Student: Our target is a bacterial YcfA family protein, with this sequence: MSQADKLLAKILSGTSDKNIAFEQLCQLLIKLGFDERIRGSHHIYTKDGIEEILNLQPKQGKAKAYQVKQVREVILKYELGEQDESAL

The starting design is a minibinder of 71 residues: LAGLSPEERERERRRRAREAVRRSAARMLENFLEELQESIRAGKSREVLLDELRYAASSAEMYMALYEEAQ

Structure prediction before any mutation:
């Protein structure tokens, strides 16, 4: 089970939103196919076919709980954790 | 998008971008307000609450900049 798979399960559980490392969340979004733009401390994520724009910024190396909640909502709405192709 | 001129496609792209920003900002604010209410109920310090507000204001400012880009 990859680090990304473990983080995805942790996010989907909704039980650890205050304890998600910011860098790991960003790496997960990139692995899920999001494009990243960095503007100062803000990391902006977009993906074709997804109407939401995710605007994340760190707090002492961690993601804010409401940002983790936003990411979870998008993953569930578009089934990104279940529909993705088996990665090569 | 099929059958649209290049100018019509660009206008539609910008309109969709503005709407995406608007929806994303609204969703972020909804989630932030829930977090703030929980912090108040939990008796978090004034310092913590003000920091949460400043963080959300920074996020809102970024969404405003993205909206302006899509004009």
């Amino acid at each position: 089970m990859s680090q990304a798979d473990k983080l995805l399960a942790k996010i989907l559980s909704g039980t650890s939103d205050k304890n998600i490392a910011f860098e790991q969340l960003c790496q997960l979004l990139i692995k899920l196919g999001f494009d990243e733009r960095i503007r100062g401390s803000h990391h902006i994520y977009t993906k074709d076919g997804i109407e939401e724009i995710l605007n994340l910024q760190p707090k002492q190396g961690k993601a804010k709980a409401y940002q983790v909640k936003q990411v979870r909502e998008v993953i569930l709405k578009y089934e990104l954790g279940e529909q993705d192709e088996s990665a090569l | 998008l099929a059958g649209l001129s290049p100018e019509e496609r660009e206008r539609e792209r910008r309109r969709r971008a503005r709407e995406a920003v608007r929806r994303s900002a609204a969703r972020m604010l909804e989630n932030f307000l829930e977090e703030l209410q929980e912090s108040i109920r939990a008796g978090k310090s004034r310092e913590v609450l003000l920091d949460e507000l400043r963080y959300a204001a920074s996020s809102a400012e970024m969404y405003m900049a993205l909206y302006e880009e899509a004009q």

How does it sit on the target?

Tutor: Nothing here has been measured; the structures and all effects on binding are computed predictions. The binder lays two helices against the target. The first covers target Ile53 and Tyr66, with salt bridges to Glu51, Lys69 and Glu73. The second crosses the target's strands at His42, Ile44 and Asn55, between salt bridges to Lys59 at one end and Arg37 and Arg39 at the other.

Student: The first round changes binder Glu35 to Gln. How would you describe its impact on binding?

Tutor: Strongly negative, most likely. Glu35 only grazes target Lys64, Ala65 and Tyr66, yet with Gln the binder has no reliable predicted placement. Losing a negative charge near Lys64 may matter, but such light contacts hardly explain so large a drop. The start remains our reference, the best design so far.

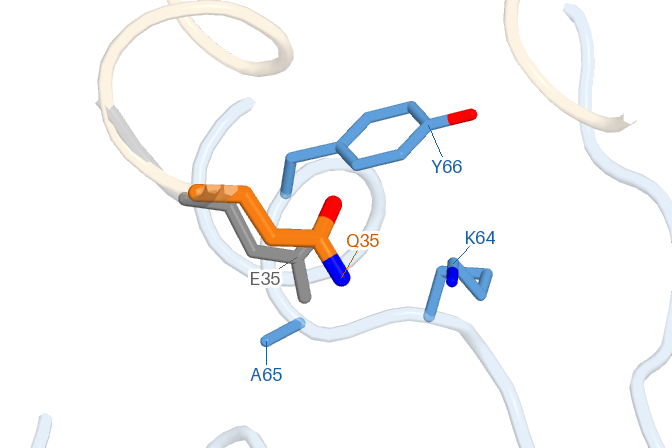
Glu35 to Gln, overlaid on the reference pose near target Lys64, Ala65 and Tyr66, with the old side chain gray, the new one orange and target residues blue. Here and below, any dashes link polar atoms that lie close in one sampled model; the text follows the consensus of the predictions, so the two can differ.

Student: Would Arg23 to Asn, Asn31 to Glu, Glu35 to Asp and Asp51 to Asn be a step backward for this binder?

Tutor: Yes, predicted binding worsens greatly, and no trustworthy pose emerges. In the reference, Arg23 pairs with target Glu51, Asp51 pairs with target Lys59, and Asn31 rests on target Tyr66 and Lys69. Removing those salt bridges plausibly hurts, though no single mutation can be blamed.

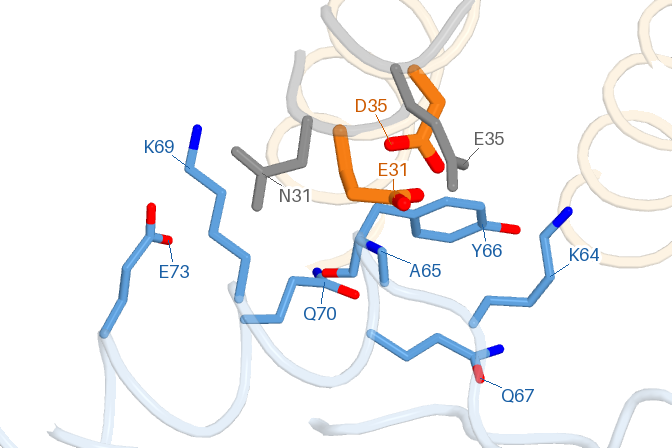
Asn31 to Glu and Glu35 to Asp, overlaid on the reference pose near target Lys64, Tyr66 and Lys69.

Student: Do Leu36 to Tyr, Val48 to Thr, Asp51 to Glu and Tyr67 to Leu cost us anything in binding?

Tutor: No cost; predicted binding holds, and the reference stays. Glu51 on the binder keeps the salt bridge that Asp makes with target Lys59, suggesting that either acid can reach. The other mutated positions have no lasting contact with the target before or after.

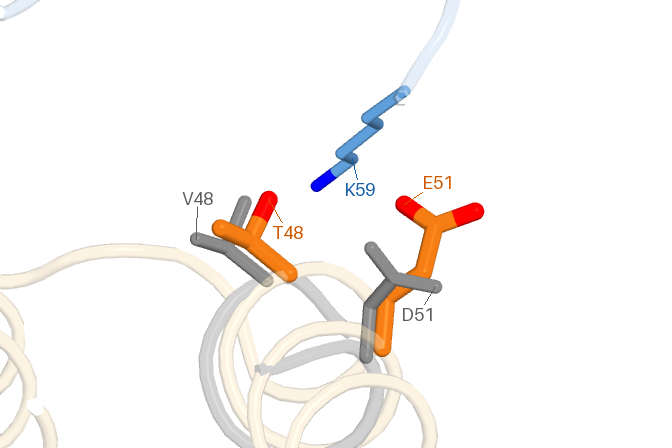
Asp51 to Glu and Val48 to Thr, with target Lys59.

Student: What is the impact of Leu66 to Phe with Glu69 to Met?

Tutor: Very negative, most likely. Leu66 sits against target Ile44, and Glu69 pairs with target Arg37 and Arg39. The variant cannot be placed with confidence. The ring may be too bulky, and Met cannot form salt bridges, but this round does not separate those effects.

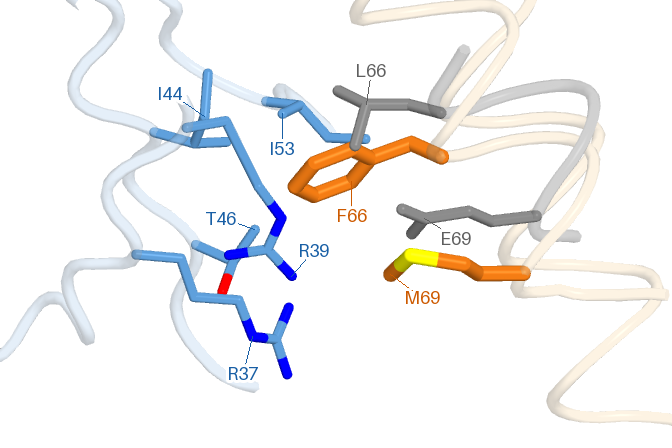
Leu66 to Phe and Glu69 to Met, with target Arg37, Arg39 and Ile44.

Student: Would Arg27 to Asn with Ile40 to Val be a step backward?

Tutor: No, a predicted step forward, and both mutations enter the reference. Position 27 trades a salt bridge with target Glu73 for a hydrogen bond to target Gln70, while position 40 stays out of the interface. Binder Ser58 and Ser59 gain hydrogen bonds to target His42 and Gln57, although some packing on target Tyr66 and Lys69 goes. The benefit may come from the binder settling differently.

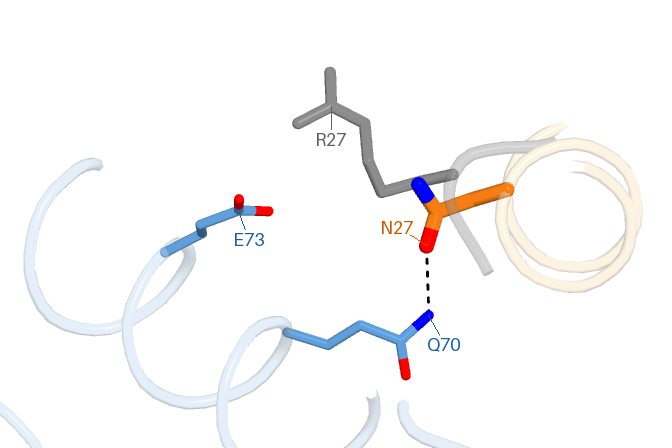
Arg27 to Asn, with target Gln70 and Glu73.

Student: Does Ser59 to Asp cost us anything?

Tutor: No, it is expected to gain binding, and it is carried forward. Ser59 hydrogen-bonds to target Gln57. Asp keeps that bond, adds others to target Tyr66 and Gln67 and a backbone bond to Asn55, and forms a salt bridge with Lys64. A carboxylate seems well suited to this cluster of hydrogen-bond donors beside a positive charge.

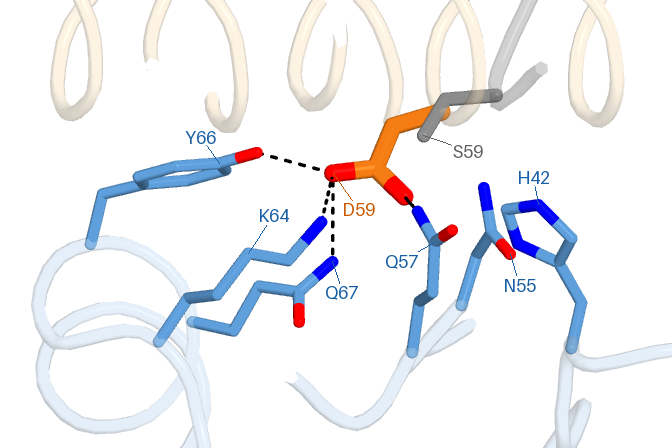
Ser59 to Asp, with target Asn55, Gln57, Lys64, Tyr66 and Gln67.

Student: How would you describe the impact of Asn27 to Arg, Ala56 to Gly, Asp59 to Ala and Ala60 to Leu?

Tutor: Negative, most likely. Ala59 retains only the backbone bond to target Asn55, and Arg27 replaces hydrogen bonds to target Gln70 and Glu73 with a salt bridge to Glu73. Gly56 loses a faint touch on target Tyr66 and may loosen the helix; position 60 makes no regular contact. Losing the carboxylate is a likely cause, though it is not isolated here.

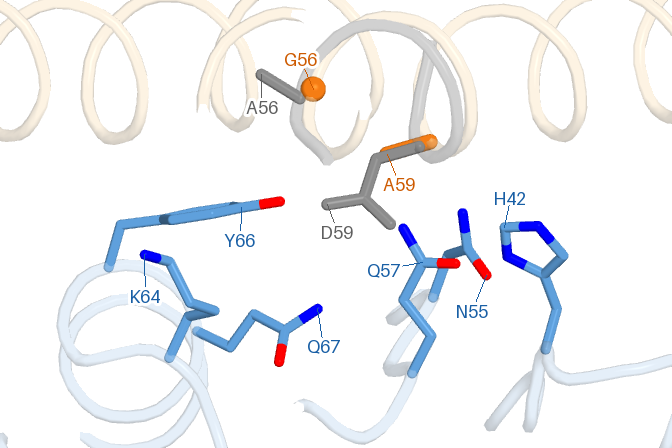
Asp59 to Ala and Ala56 to Gly, with target Asn55, Lys64, Tyr66 and Gln67.

Student: Would Asn27 to Phe set the binder back?

Tutor: Yes, modelled binding worsens. Phe lies against target Glu52, Gln70, Glu73 and Val74, but gives up Asn's hydrogen bonds, and binder Ser24 loses its backbone bond to target Gln70. This largely polar patch probably gains little from being covered by a nonpolar ring.

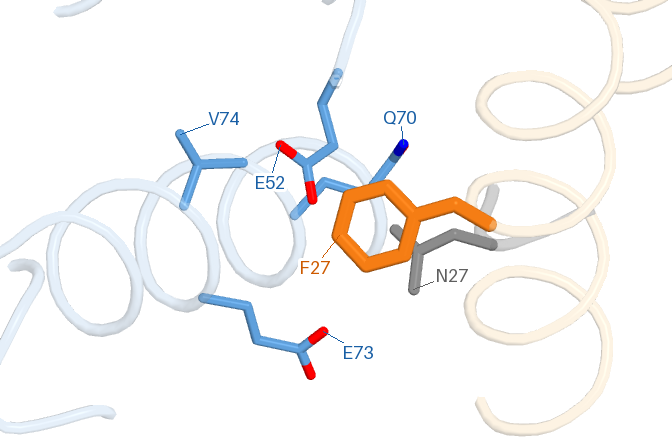
Asn27 to Phe, with target Glu52, Gln70, Glu73 and Val74.

Student: Is there a cost to Asn27 to Arg with Glu35 to Gln?

Tutor: None is predicted; binding holds and the reference is unchanged. Arg27 exchanges hydrogen bonds for a salt bridge with target Glu73, perhaps offset by the nearby positive charge of target Lys69. Gln35 keeps Glu's hydrogen bond to the backbone of target Tyr66 and also leans on that residue. The same mutation is very damaging in the starting design, so its effect evidently depends on the surrounding sequence.

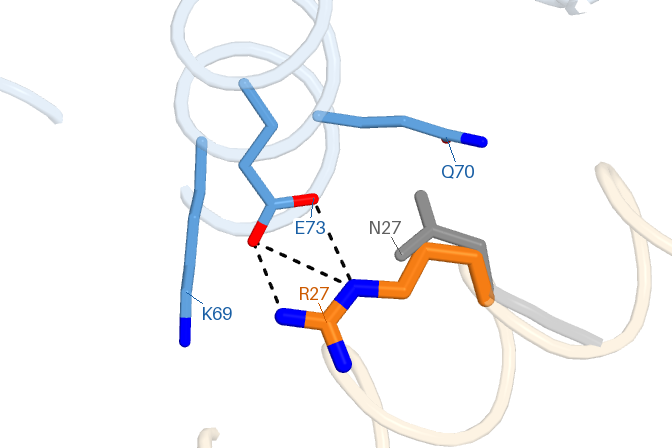
Asn27 to Arg, with target Lys69, Gln70 and Glu73.

Student: What impact do Asn27 to Ser and Glu69 to Gln have?

Tutor: Negligible, most likely, so neither is kept. Ser27 only brushes target Gln70 and Glu73, which suggests Asn's hydrogen bonds are dispensable. Gln69 replaces the salt bridges to target Arg37 and Arg39 with hydrogen bonds, so a neutral polar partner appears adequate.

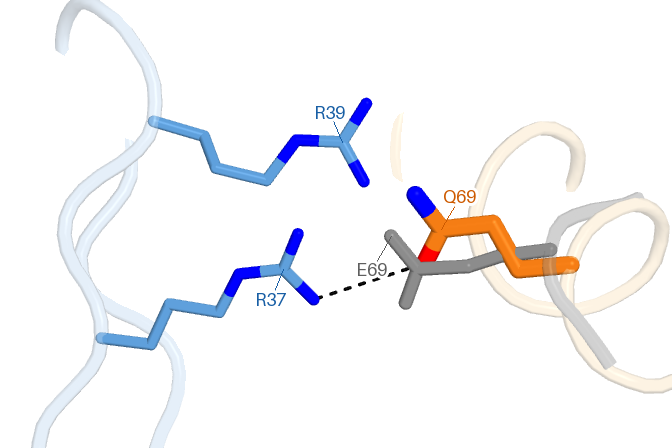
Glu69 to Gln, with target Arg37 and Arg39.

Student: Would binder Leu66 to Tyr be a step backward?

Tutor: Yes, predicted binding worsens sharply. Like Leu, the Tyr contacts target Ile44, and it adds packing and a hydrogen bond with target Arg37. Those contacts do not explain the drop. Still, both variants with an aromatic ring here fare very badly, hinting that this spot prefers a smaller aliphatic side chain.

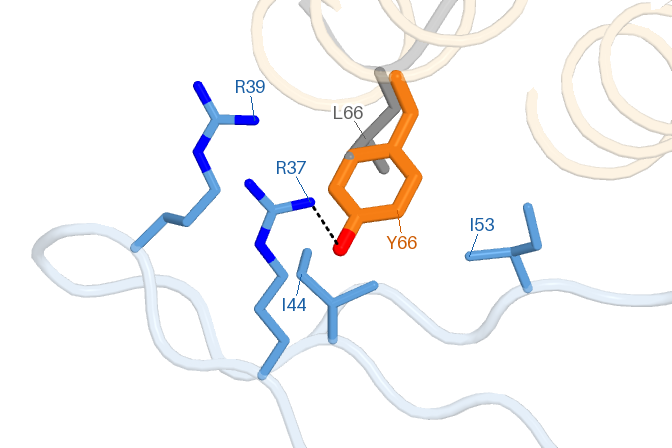
Binder Leu66 to Tyr, with target Arg37, Arg39, Ile44 and Ile53.

Student: Do Gln37 to Arg, Lys44 to Ala, Asp51 to Glu and Ala65 to Glu cost the binder anything?

Tutor: Yes, binding is predicted to weaken. Binder Glu51 touches target Lys59 without the salt bridge, and binder Arg23 loses its bridge to the target's own Glu51. Ala44 removes a positive charge near target Lys18, while binder positions 37 and 65 remain out of contact. Since Asp51 to Glu is tolerated in an earlier combination, it cannot simply take the blame.

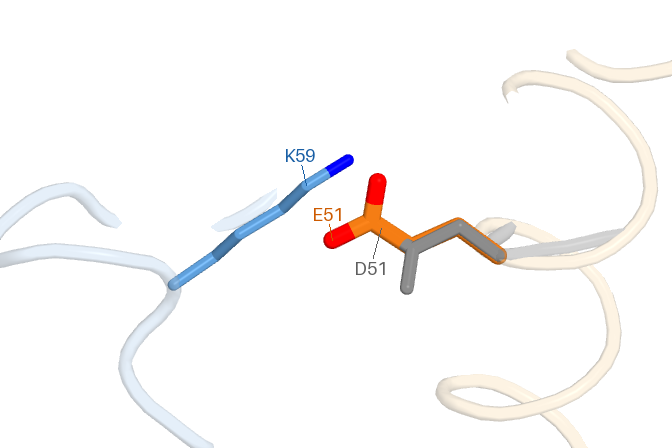
Asp51 to Glu, with target Lys59.

Student: How would you describe the impact of Arg13 to Ile, Ala17 to Thr, Asn27 to Arg and Glu35 to Gln?

Tutor: Positive, most likely, and this becomes the reference. Arg27 again pairs with target Glu73, and Gln35 preserves the bond to the backbone of target Tyr66. Those two mutations alone make little difference, which points to Ile13, Thr17 or both. Yet Ile13 has no persistent contact and Thr17 only skims target Ile53, so the contacts leave the gain unexplained.

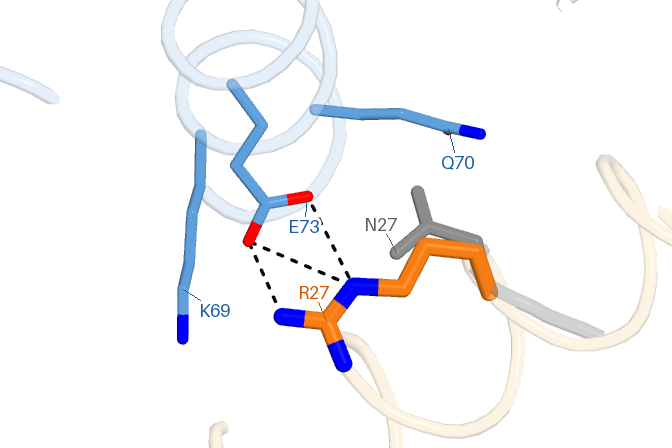
Asn27 to Arg, beside target Lys69, Gln70 and Glu73.

Student: Would Gln35 to Met with Met62 to Asn be a step backward?

Tutor: Yes, computed binding worsens. Met35 touches target Tyr66 but cannot keep the bond to its backbone. Met62 spreads across target Arg39, His42, Ile44 and Asn55; the shorter Asn hydrogen-bonds to Arg39 and Asn55 but no longer reaches Ile44. Binder Glu69 also loses its bridge to target Arg39. New polar bonds may not repay the lost packing, though either mutation could be responsible.

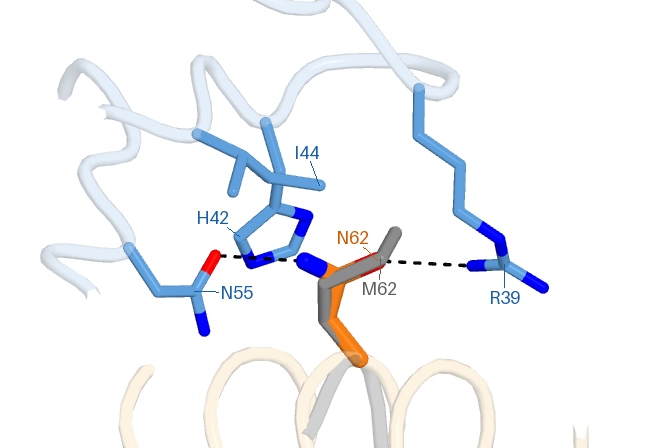
Met62 to Asn, with target Arg39, His42, Ile44 and Asn55.

Student: Does Asp59 to Gly cost us anything?

Tutor: Yes, a loss of binding is predicted. The backbone bond to target Asn55 survives, but the hydrogen bonds to target His42, Tyr66 and Gln67 disappear, along with the salt bridge to Lys64. This single mutation supports the value of the carboxylate, although Gly may also destabilize the helix.

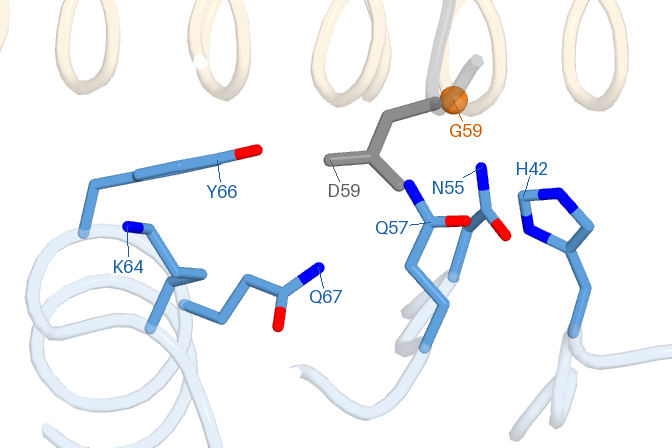
Asp59 to Gly, with target His42, Asn55, Lys64, Tyr66 and Gln67.

Student: What is the impact of Arg27 to Lys?

Tutor: Negligible, most likely, and Arg stays. Lys keeps the salt bridge to target Glu73 and avoids the close approach to target Lys69, so that repulsion seems minor.

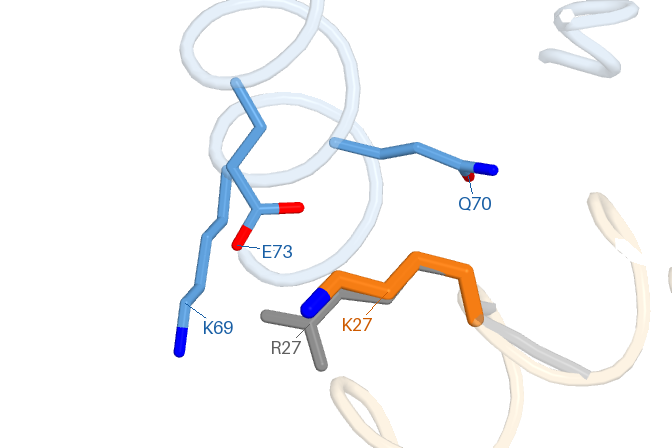
Arg27 to Lys, with target Lys69, Gln70 and Glu73.

Student: Would Ala20 to Tyr, Ser24 to Trp, Arg27 to His and Tyr55 to Trp be a step backward?

Tutor: Yes, a large one in the predictions. Tyr20 extends from target Ile53 onto Glu51 and Glu52, but Trp24 loses Ser's bonds to target Ile53 and Gln70, and His27 loses the bridge to target Glu73. Trp55 shifts from target Gln57 and Lys59 toward Tyr66 and Gln67, dropping a backbone bond to Lys64. Binder Met28 and Phe32 also leave target Tyr66, suggesting that the combined bulk pries the first helix away.

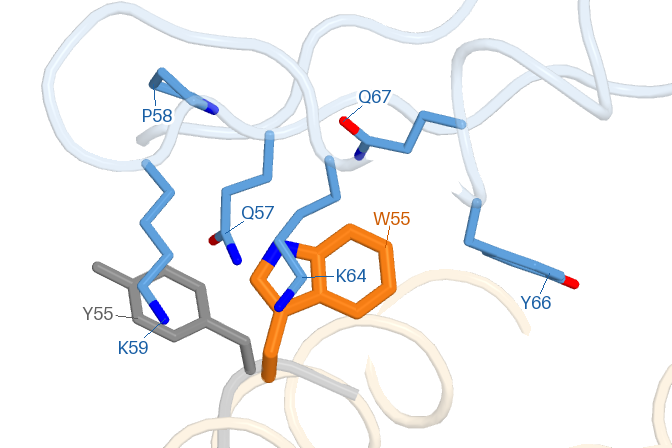
Tyr55 to Trp, with target Gln57, Lys59, Lys64, Tyr66 and Gln67.

Student: Which design comes out best overall?

Tutor: The reference from round thirteen, which is predicted to bind far better than the start and has a confidently modelled interface. It carries Ile13, Thr17, Gln35, Val40 and Asp59, with position 27 back at Arg: LAGLSPEEREREIRRRTREAVRRSAARMLENFLEQLQESVRAGKSREVLLDELRYAASDAEMYMALYEEAQ

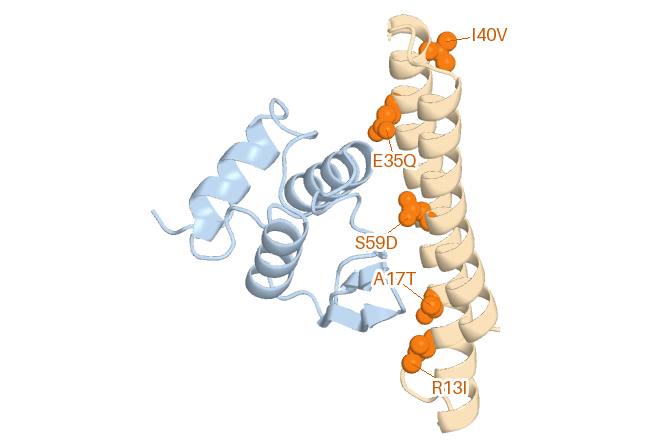
The whole final complex, with the target pale blue, the binder pale orange and side chains that differ from the start as orange spheres.

Student: So what does this target want from a binder?

Tutor: The predictions most clearly favor Asp at binder position 59, facing target Lys64 and the donors around it; Ser and Gly both do worse. They also favor keeping nonpolar Met62 and Leu66 over target Ile44. In the best design, small Ala20 and Ser24 fit against target Ile53, Met28 and Phe32 cover target Tyr66, Gln35 bonds to its backbone, and Tyr55 lies along target Gln57, Lys59 and Lys64.

The edges appear more forgiving. Binder position 27 accepts Arg, Lys, Asn or Ser, and position 69 accepts Glu or Gln, while the salt bridges from Arg23 and Asp51 seem worth preserving. The predictions argue against aromatic rings at binder positions 27 and 66, and against enlarging positions 20, 24 and 55 together. Position 35 calls for care, since what it tolerates depends on the rest of the binder.